The site on this VapC family toxin, from a type II toxin-antitoxin system of Oscillatoriales, posed a problem of mixed chemistry. Aromatic and aliphatic side chains lay among serines, charged groups and the accessible backbone of a C-terminal loop, so a binder had to cover nonpolar surface without stranding polar groups.

Target sequence: MQALLDTNAFLFWTTNDLKLSSAARNLISNRQNEIFFSIVSAWEIVIKAQISKLSLPDSPEIYIPSRVSYYGFTPLEITMKDVLQIWHLETHHNDPFDRLLIAQAIVNNLPIITADSKFYLYDVTVIW

Starting binder sequence: STKPLRRLIRQMKDQKKELMETVEDFQKDFPEISAEEIEKQIDAVIEKAEALKKMENPTEEEIMSLLEDALAANSAQYAFLGLLDEIKKAQ

The predicted pose of the binder on its target:
């Protein structure tokens, strides 16, 4: 199965955080599954680390590529189509990172691994 | 707008159908396997969503409670399906 990580799901997984649900953990750990990591999440992590809203054991330029490679996540690039999809999104979130992740999930027809129950308000499949 | 609630109801119904089909197939070899608690949980989410859809002005608290119940049912279903997959691999 294919699925897209939200930013917090990536961080919970890579830090072995108990906030990650058992279902999400089983999904991500199963090597039969293709797990996508969005460049949008990388951008969010870099910004939050730069403004001291997120503390990581390494700089983002080491942390992100090393974990993506180690766990075999597939990087998901941002396309013009993804950005333009935001125009069609209902306004349930103000966070531009979440809105772009939702847009990518819609365009690529990917379920999203997220603890944010507000994602049910969009035309996306939620896994948690 | 009722559009998000209609989408949630459809998604929950599709999840229930997938669960039931998987369980029925699994019960051919393992008749003691039951998803009754998860079915009830999904049905409760659908019932609550249908009720809120009929209301003129459901509160933000009522909507958030529904969404949290939906997420809990989702997590329970995926965990259960994961357990069934482990049982099948052990054959």
């Amino acid at each position: 199965m294919q699925a897209l990580l939200d930013t917090n799901a990536f961080l919970f997984w890579t830090t072995n955080d108990l906030k990650l649900s058992s279902a999400a953990r089983n999904l991500i750990s199963n090597r039969q599954n293709e797990i996508f990591f969005s460049i949008v999440s990388a951008w969010e992590i870099v910004i939050k680390a730069q403004i001291s809203k997120l503390s990581l054991p390494d700089s983002p330029e080491i942390y992100i590529p090393s974990r993506v490679s180690y766990y075999g996540f597939t990087p998901l690039e941002i396309t013009m189509k993804d950005v333009l999809q935001i125009w069609h999104l209902e306004t349930h979130h103000n966070d531009p990172f979440d809105r772009l992740l939702i847009a990518q999930a819609i365009v690529n027809n990917l379920p999203i691994i997220t603890a944010d129950s507000k994602f049910y308000l969009y035309d996306v499949t939620v896994i948690w | 707008s009722t559009k998000p609630l209609r989408r949630l109801i459809r998604q929950m119904k599709d999840q229930k159908k997938e669960l039931m089909e998987t369980v029925e197939d699994f019960q051919k070899d393992f008749p003691e396997i039951s998803a009754e608690e998860i079915e009830k949980q999904i049905d409760a989410v659908i019932e609550k969503a249908e009720a809120l859809k009929k209301m003129e002005n459901p509160t933000e608290e009522e909507i958030m409670s529904l969404l949290e119940d939906a997420l809990a049912a989702n997590s329970a279903q995926y965990a259960f399906l994961g357990l069934l997959d482990e049982i099948k691999k052990a054959q």

This 91-residue minibinder presented its first and third helices to the toxin. Each step edited the incumbent, the best design so far, and was compared with it. All structures and effects were computed, and none was confirmed by experiment.

Step 1 introduced Q11F in helix 1, where binder Gln11 lay against target Tyr120 and hydrogen-bonded to the backbone of Val124. For binding to the target, the edit was predicted to be severely detrimental. The variant could not be placed reliably on the toxin and was discarded. A phenyl ring cannot replace the amide's hydrogen bond and may also have been too bulky.

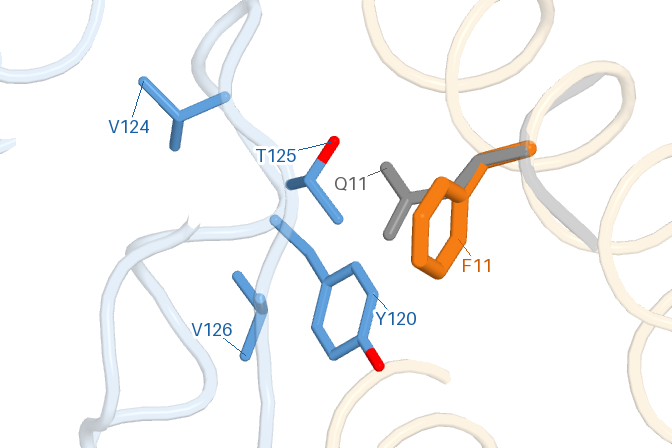
Q11F (old side chain gray, new orange), overlaid on the incumbent's pose, with target Tyr120, Val124, Thr125 and Val126 in blue. Dashes in these pictures mark polar contacts in a single prediction; only those that persist from model to model count as bonds in the text.

Step 2 made L8V, shortening a helix 1 leucine that rested on target Tyr120. Once it was introduced, the binder was modelled as neither appreciably tighter nor weaker, and the incumbent stayed. Valine only grazed the ring, but binder Gln15 gained a hydrogen bond to Tyr120, which perhaps offset the lost packing.

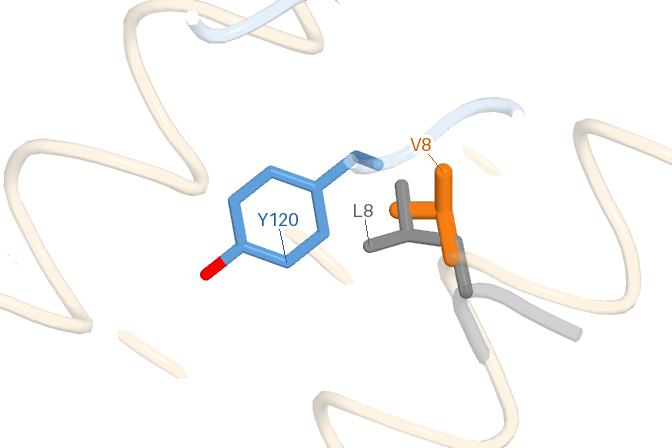
L8V beside target Tyr120.

Step 3 applied L67M+A70V+L71V to helix 3. Leu67 had contacted target Ser117 and Leu121; Ala70 had touched Tyr120 and hydrogen-bonded to it through its own backbone; and Leu71 had sat among Ala115, Ser117, Tyr120 and Trp128. With these edits, the binder was expected to bind far less tightly, and they were dropped. No dependable pose emerged. Beta-branched valines suit helices poorly and may have spoiled the fit around Tyr120, although no single edit could be blamed.

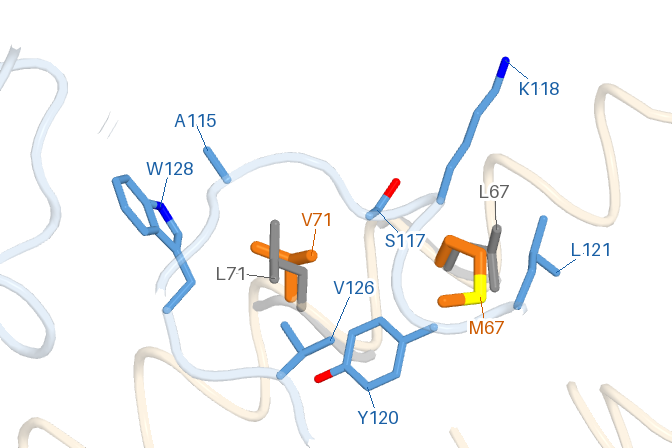
L71V and L67M, overlaid on the incumbent's pose, near target Ala115, Ser117, Tyr120, Leu121 and Trp128.

Step 4 combined R10M+Q11Y+E68A. Binder Arg10 had no persistent partner, Gln11 engaged target Tyr120 and the Val124 backbone, and Glu68 brushed Ser117. The variant's predicted affinity probably sank far below that of the incumbent, which was retained. Its binding mode was uncertain. An aromatic replacement for Gln11 was the likeliest cause, given the similar result with Q11F alone.

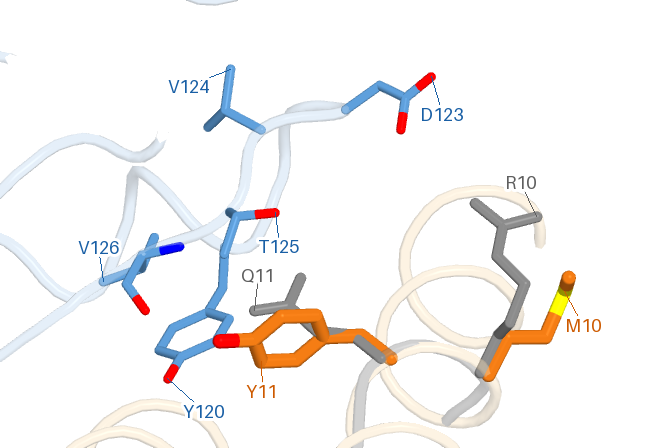
Q11Y and R10M, overlaid on the incumbent's pose, near target Tyr120, Asp123 and Val124.

Step 5 tested R7F. In helix 1, Arg7 formed a salt bridge with target Glu90, hydrogen-bonded to the Leu121 backbone and lay along Asp123. In the prediction, the variant seemed to bind less strongly than the incumbent, and it was set aside. The model settled on no clear pose. In this background, the ring apparently did not make up for the guanidinium group's polar interactions.

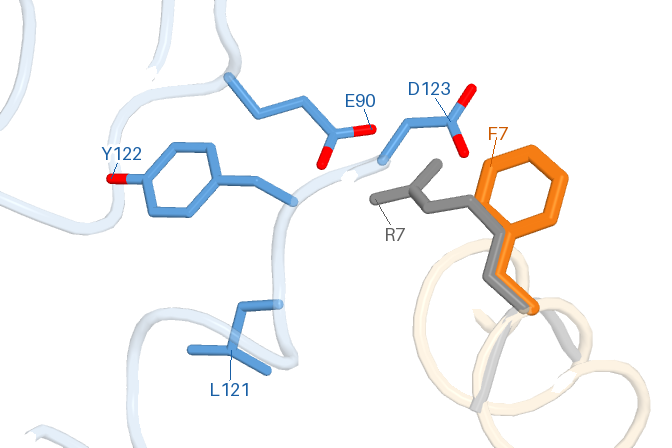
R7F, overlaid on the incumbent's pose, with target Glu90, Leu121, Tyr122 and Asp123.

Step 6 introduced Q11D+L71N+A79P, replacing the glutamine bonded to target Val124, the leucine between Tyr120 and Trp128, and a helix 3 alanine that skimmed Ser22 and Ala23. According to the model, the set likely diminished binding greatly, so it was rejected. The complex was poorly defined, and each edit was a plausible cause: aspartate is short and charged, asparagine put a polar group in a largely nonpolar patch, and proline disrupts helices.

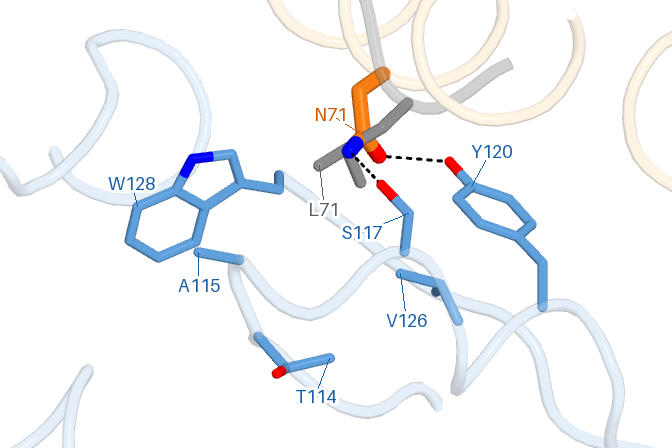
L71N among target Thr114, Ala115, Ser117, Tyr120, Val126 and Trp128.

Step 7 made R7H+Q11F+Q15R+Y78F. Binder Arg7 had paired with target Glu90, Gln11 had bonded to Val124, Gln15 had lightly touched Tyr120, and Tyr78 in helix 3 had covered Ala23 and Ile127. The combination was computed to be highly detrimental to binding and was not kept. No trustworthy pose was found. Because Q11F alone had produced a comparable loss, little could be inferred about the other edits.

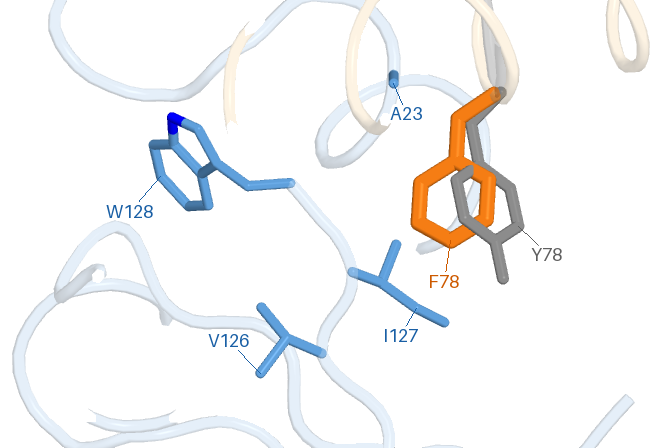
Y78F, overlaid on the incumbent's pose, with target Ala23, Val126, Ile127 and Trp128.

Step 8 returned to the binder leucine resting on target Tyr120, with L8Y. Once tyrosine was introduced, the design became a much weaker binder in the model, and Leu8 stayed. The variant's placement was unresolved. Since the smaller valine had been tolerated, the space beside Tyr120 probably could not accommodate a large phenolic ring.

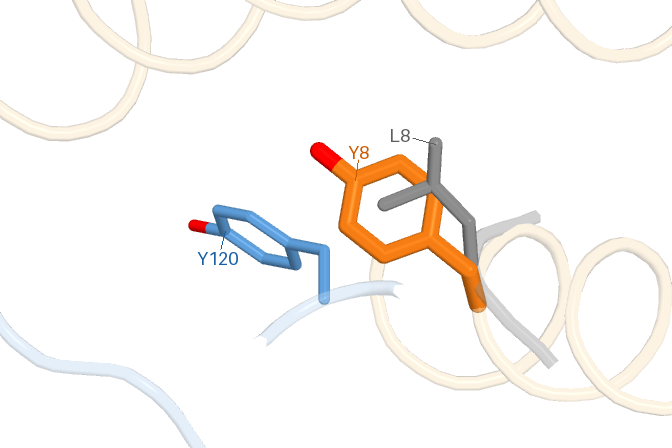
L8Y, overlaid on the incumbent's pose, beside target Tyr120.

Step 9 applied A79S to the helix 3 alanine that made only marginal contact with target Ser22 and Ala23. With this edit, the binder was expected to bind more tightly, and the variant became the incumbent. Ser79 hydrogen-bonded to target Ser22. The hydroxyl probably helped by supplying a polar partner with little added bulk.

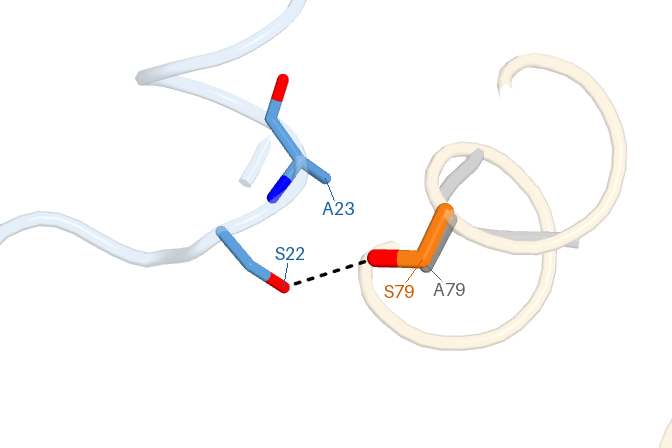
A79S with target Ser22 and Ala23.

Step 10 combined R10K+Q11H+L71F+Y78F. In the new incumbent, Arg10 grazed target Asp123, Gln11 bonded to the Val124 backbone, Leu71 contacted Ala115, Ser117, Tyr120 and Trp128, and Tyr78 lay on Ile127. The variant's computed affinity probably fell far below the incumbent's, and the edits were abandoned. No reliable complex was obtained. Histidine may have missed the backbone bond, or phenylalanine may have crowded position 71, but these effects were not separable.

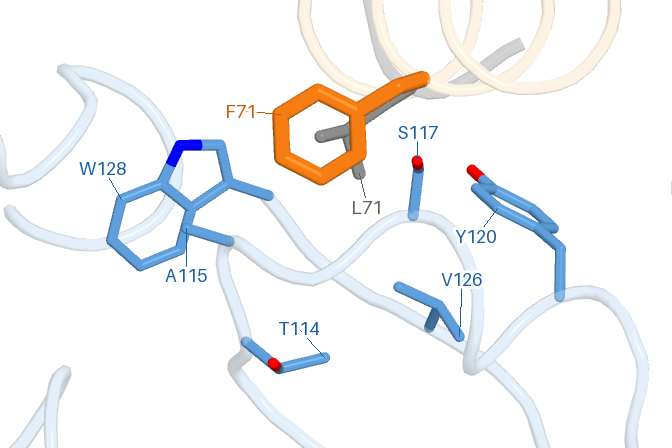
L71F among target Thr114, Ala115, Ser117, Tyr120, Val126 and Trp128.

Step 11 introduced K3R+N74V+S75G+Y78F. Binder Lys3 just reached target Glu90, and Tyr78 lay on Ile127. Between them, Asn74 hydrogen-bonded to Tyr120 and the backbone of Val126 and Trp128, while Ser75 bonded to the Trp128 backbone. The modelled variant appeared to bind far less strongly than the incumbent and was discarded. Its pose was indeterminate. Removing the amide and hydroxyl plausibly loosened the hold on the target's C-terminus, and glycine may have destabilized helix 3, though no edit was isolated.

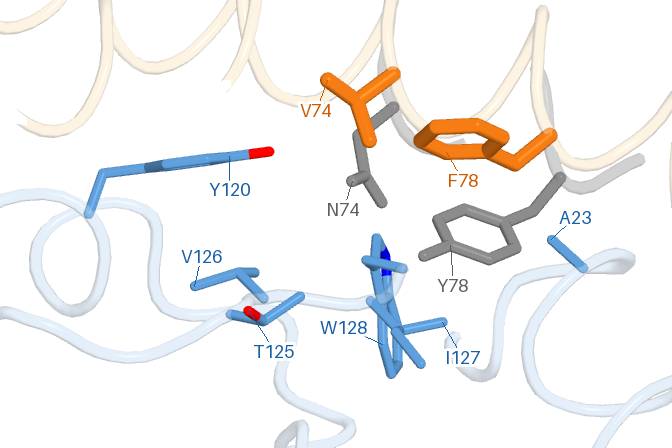
Y78F and N74V, overlaid on the incumbent's pose, near target Ala23, Tyr120, Val126, Ile127 and Trp128.

Step 12 made K54A+L67F+F80L. Binder Leu67 touched target Ser117, Lys118 and Leu121, whereas Lys54 in helix 2 and Phe80 in helix 3 had no lasting target contact. The model indicated that the set likely enhanced binding, and all three edits were carried forward. Phe67 met Ser117, Leu121 and now Tyr120 instead of Lys118, while Ala54 and Leu80 stayed off the interface. Elsewhere, binder Lys89 gained a hydrogen bond to target Asn30, Leu71 lost contact with Ser117, and Asn74 lost its bond to Tyr120. Aromatic packing on Tyr120 was a reasonable explanation, but L67F was never tested alone.

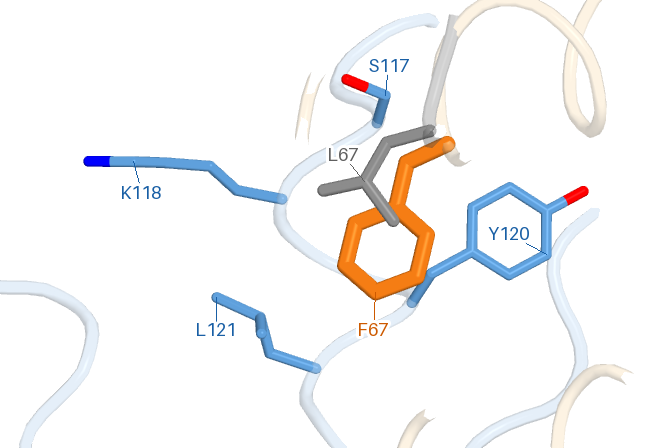
L67F with target Ser117, Lys118, Tyr120 and Leu121.

Step 13 tested S79I, replacing the binder serine that hydrogen-bonded to target Ser22. As far as binding went, the edit was predicted to be strongly detrimental, and Ser79 was retained. Ile79 rested against Ser22 and Ala23, and binder Tyr78 acquired a contact with target Met1. Isoleucine fared badly where even alanine had been acceptable, suggesting that its branched bulk mattered as well as the lost hydroxyl.

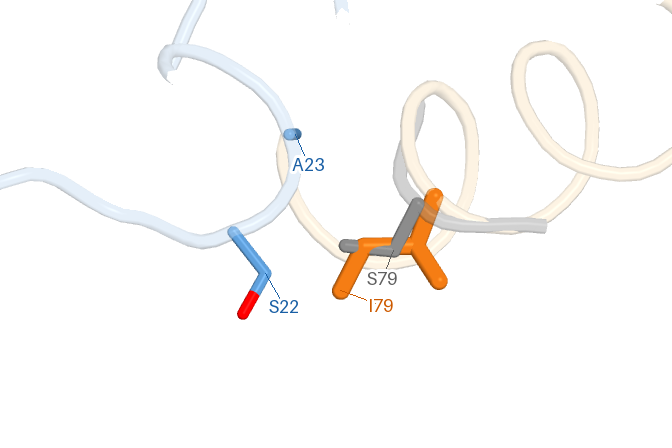
S79I with target Ser22 and Ala23.

Step 14 applied R7F+E18Q+D85E+K89A. Binder Arg7 still bonded to the target Leu121 backbone and lay along Asp123, but no longer paired with Glu90. Glu18 in helix 1 had no regular partner, and Asp85 and Lys89 in helix 3 both hydrogen-bonded to target Asn30. Once these edits were introduced, the design became a much tighter binder in the prediction and replaced the incumbent.

Phe7 lay against target Tyr122 and Asp123, and Glu85 kept the bond to Asn30, while Gln18 and Ala89 made no sustained contact. Binder Arg10 gained a salt bridge with Asp123, and Gln11 added packing on Tyr120 and Thr125. R7F had been unfavorable in step 5, so its effect appeared to depend on context. Arginine may have been cheaper to lose once its salt bridge was gone, but the gain could not be assigned to any one edit.

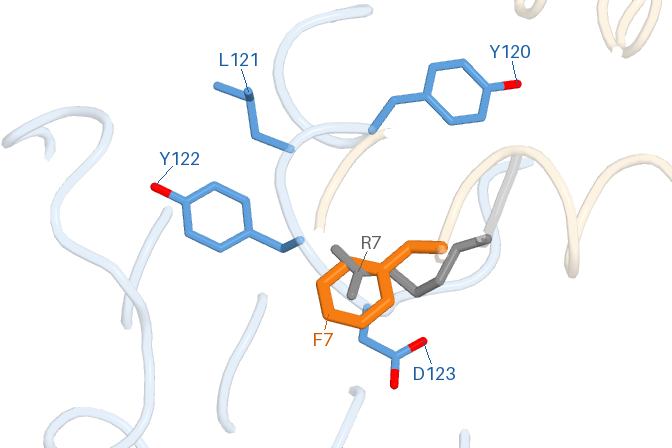
R7F with target Tyr120, Leu121, Tyr122 and Asp123.

Step 15 introduced E85Q at the binder glutamate that hydrogen-bonded to target Asn30. With it, the binder was expected to bind about as tightly, and the incumbent stood. Gln85 made only glancing contact with Asn30, suggesting that this peripheral bond contributed little.

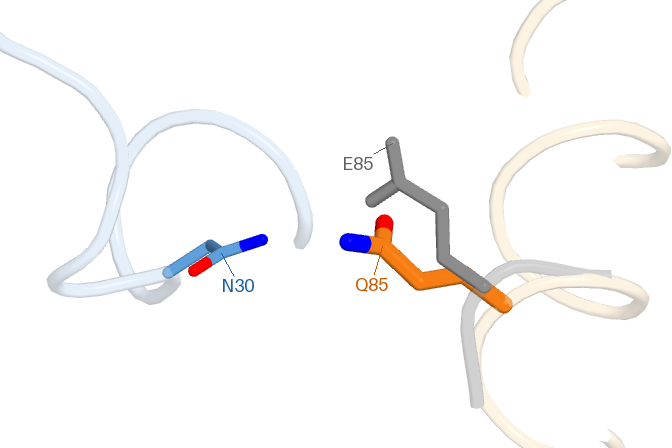
E85Q beside target Asn30.

Step 16 combined Q27R+S34T+K53L, located in helix 1, a loop and helix 2 of the binder, respectively. None of the original residues touched the target consistently. The variant's predicted affinity probably dropped below the incumbent's, and it was not adopted. The new residues also lay off the interface, so contacts did not explain the loss.

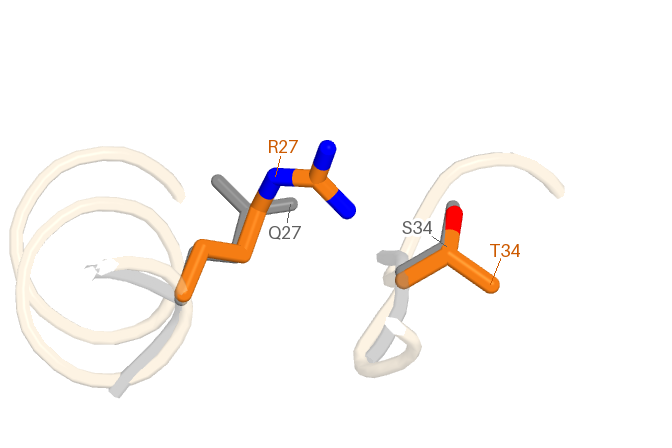
Q27R and S34T, with no target residue near enough to be drawn.

The best design overall was that of step 14, which carried R7F+E18Q+K54A+L67F+A79S+F80L+D85E+K89A. Its interface was modelled with confidence, and it was predicted to bind far better than the starting design.

Final binder sequence: STKPLRFLIRQMKDQKKQLMETVEDFQKDFPEISAEEIEKQIDAVIEKAEALKAMENPTEEEIMSLFEDALAANSAQYSLLGLLEEIKAAQ

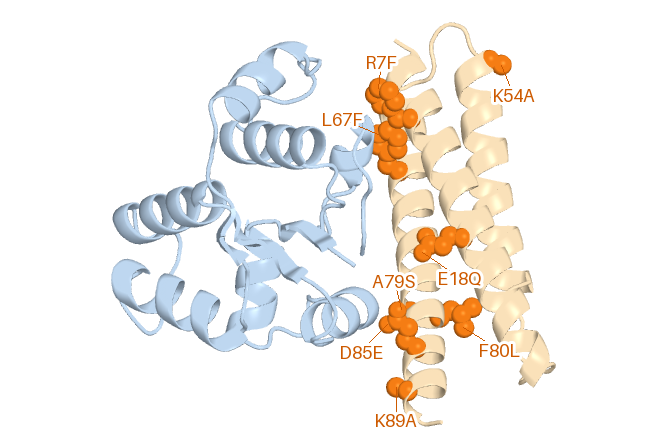
The final complex, with the target pale blue, the binder pale orange and side chains that differ from the start as orange spheres.

Taken together, the predictions favored a fitted nonpolar surface around target Tyr120: a modest aliphatic residue at binder position 8, alanine at 70, leucine at 71 reaching Trp128 and, within a combined edit, phenylalanine at 67. They also favored polar partners for the target's C-terminal backbone, supplied by binder Gln11, Asn74 and Ser75, with Tyr78 covering target Ile127. Of these last four, only Gln11 was edited alone. Position 79 was best served by a small hydroxyl directed at target Ser22. Phe7 suited target Tyr122 and Asp123 only in the later background, where binder Arg10 paired with Asp123 and Lys3 with Glu90, and position 85 accepted either glutamate or glutamine.

The predictions disfavored large rings at binder positions 8 and 11 and branched bulk at 79. Every combination that replaced Leu71, or Asn74 and Ser75, also fared badly, and even edits away from the interface could not be assumed harmless.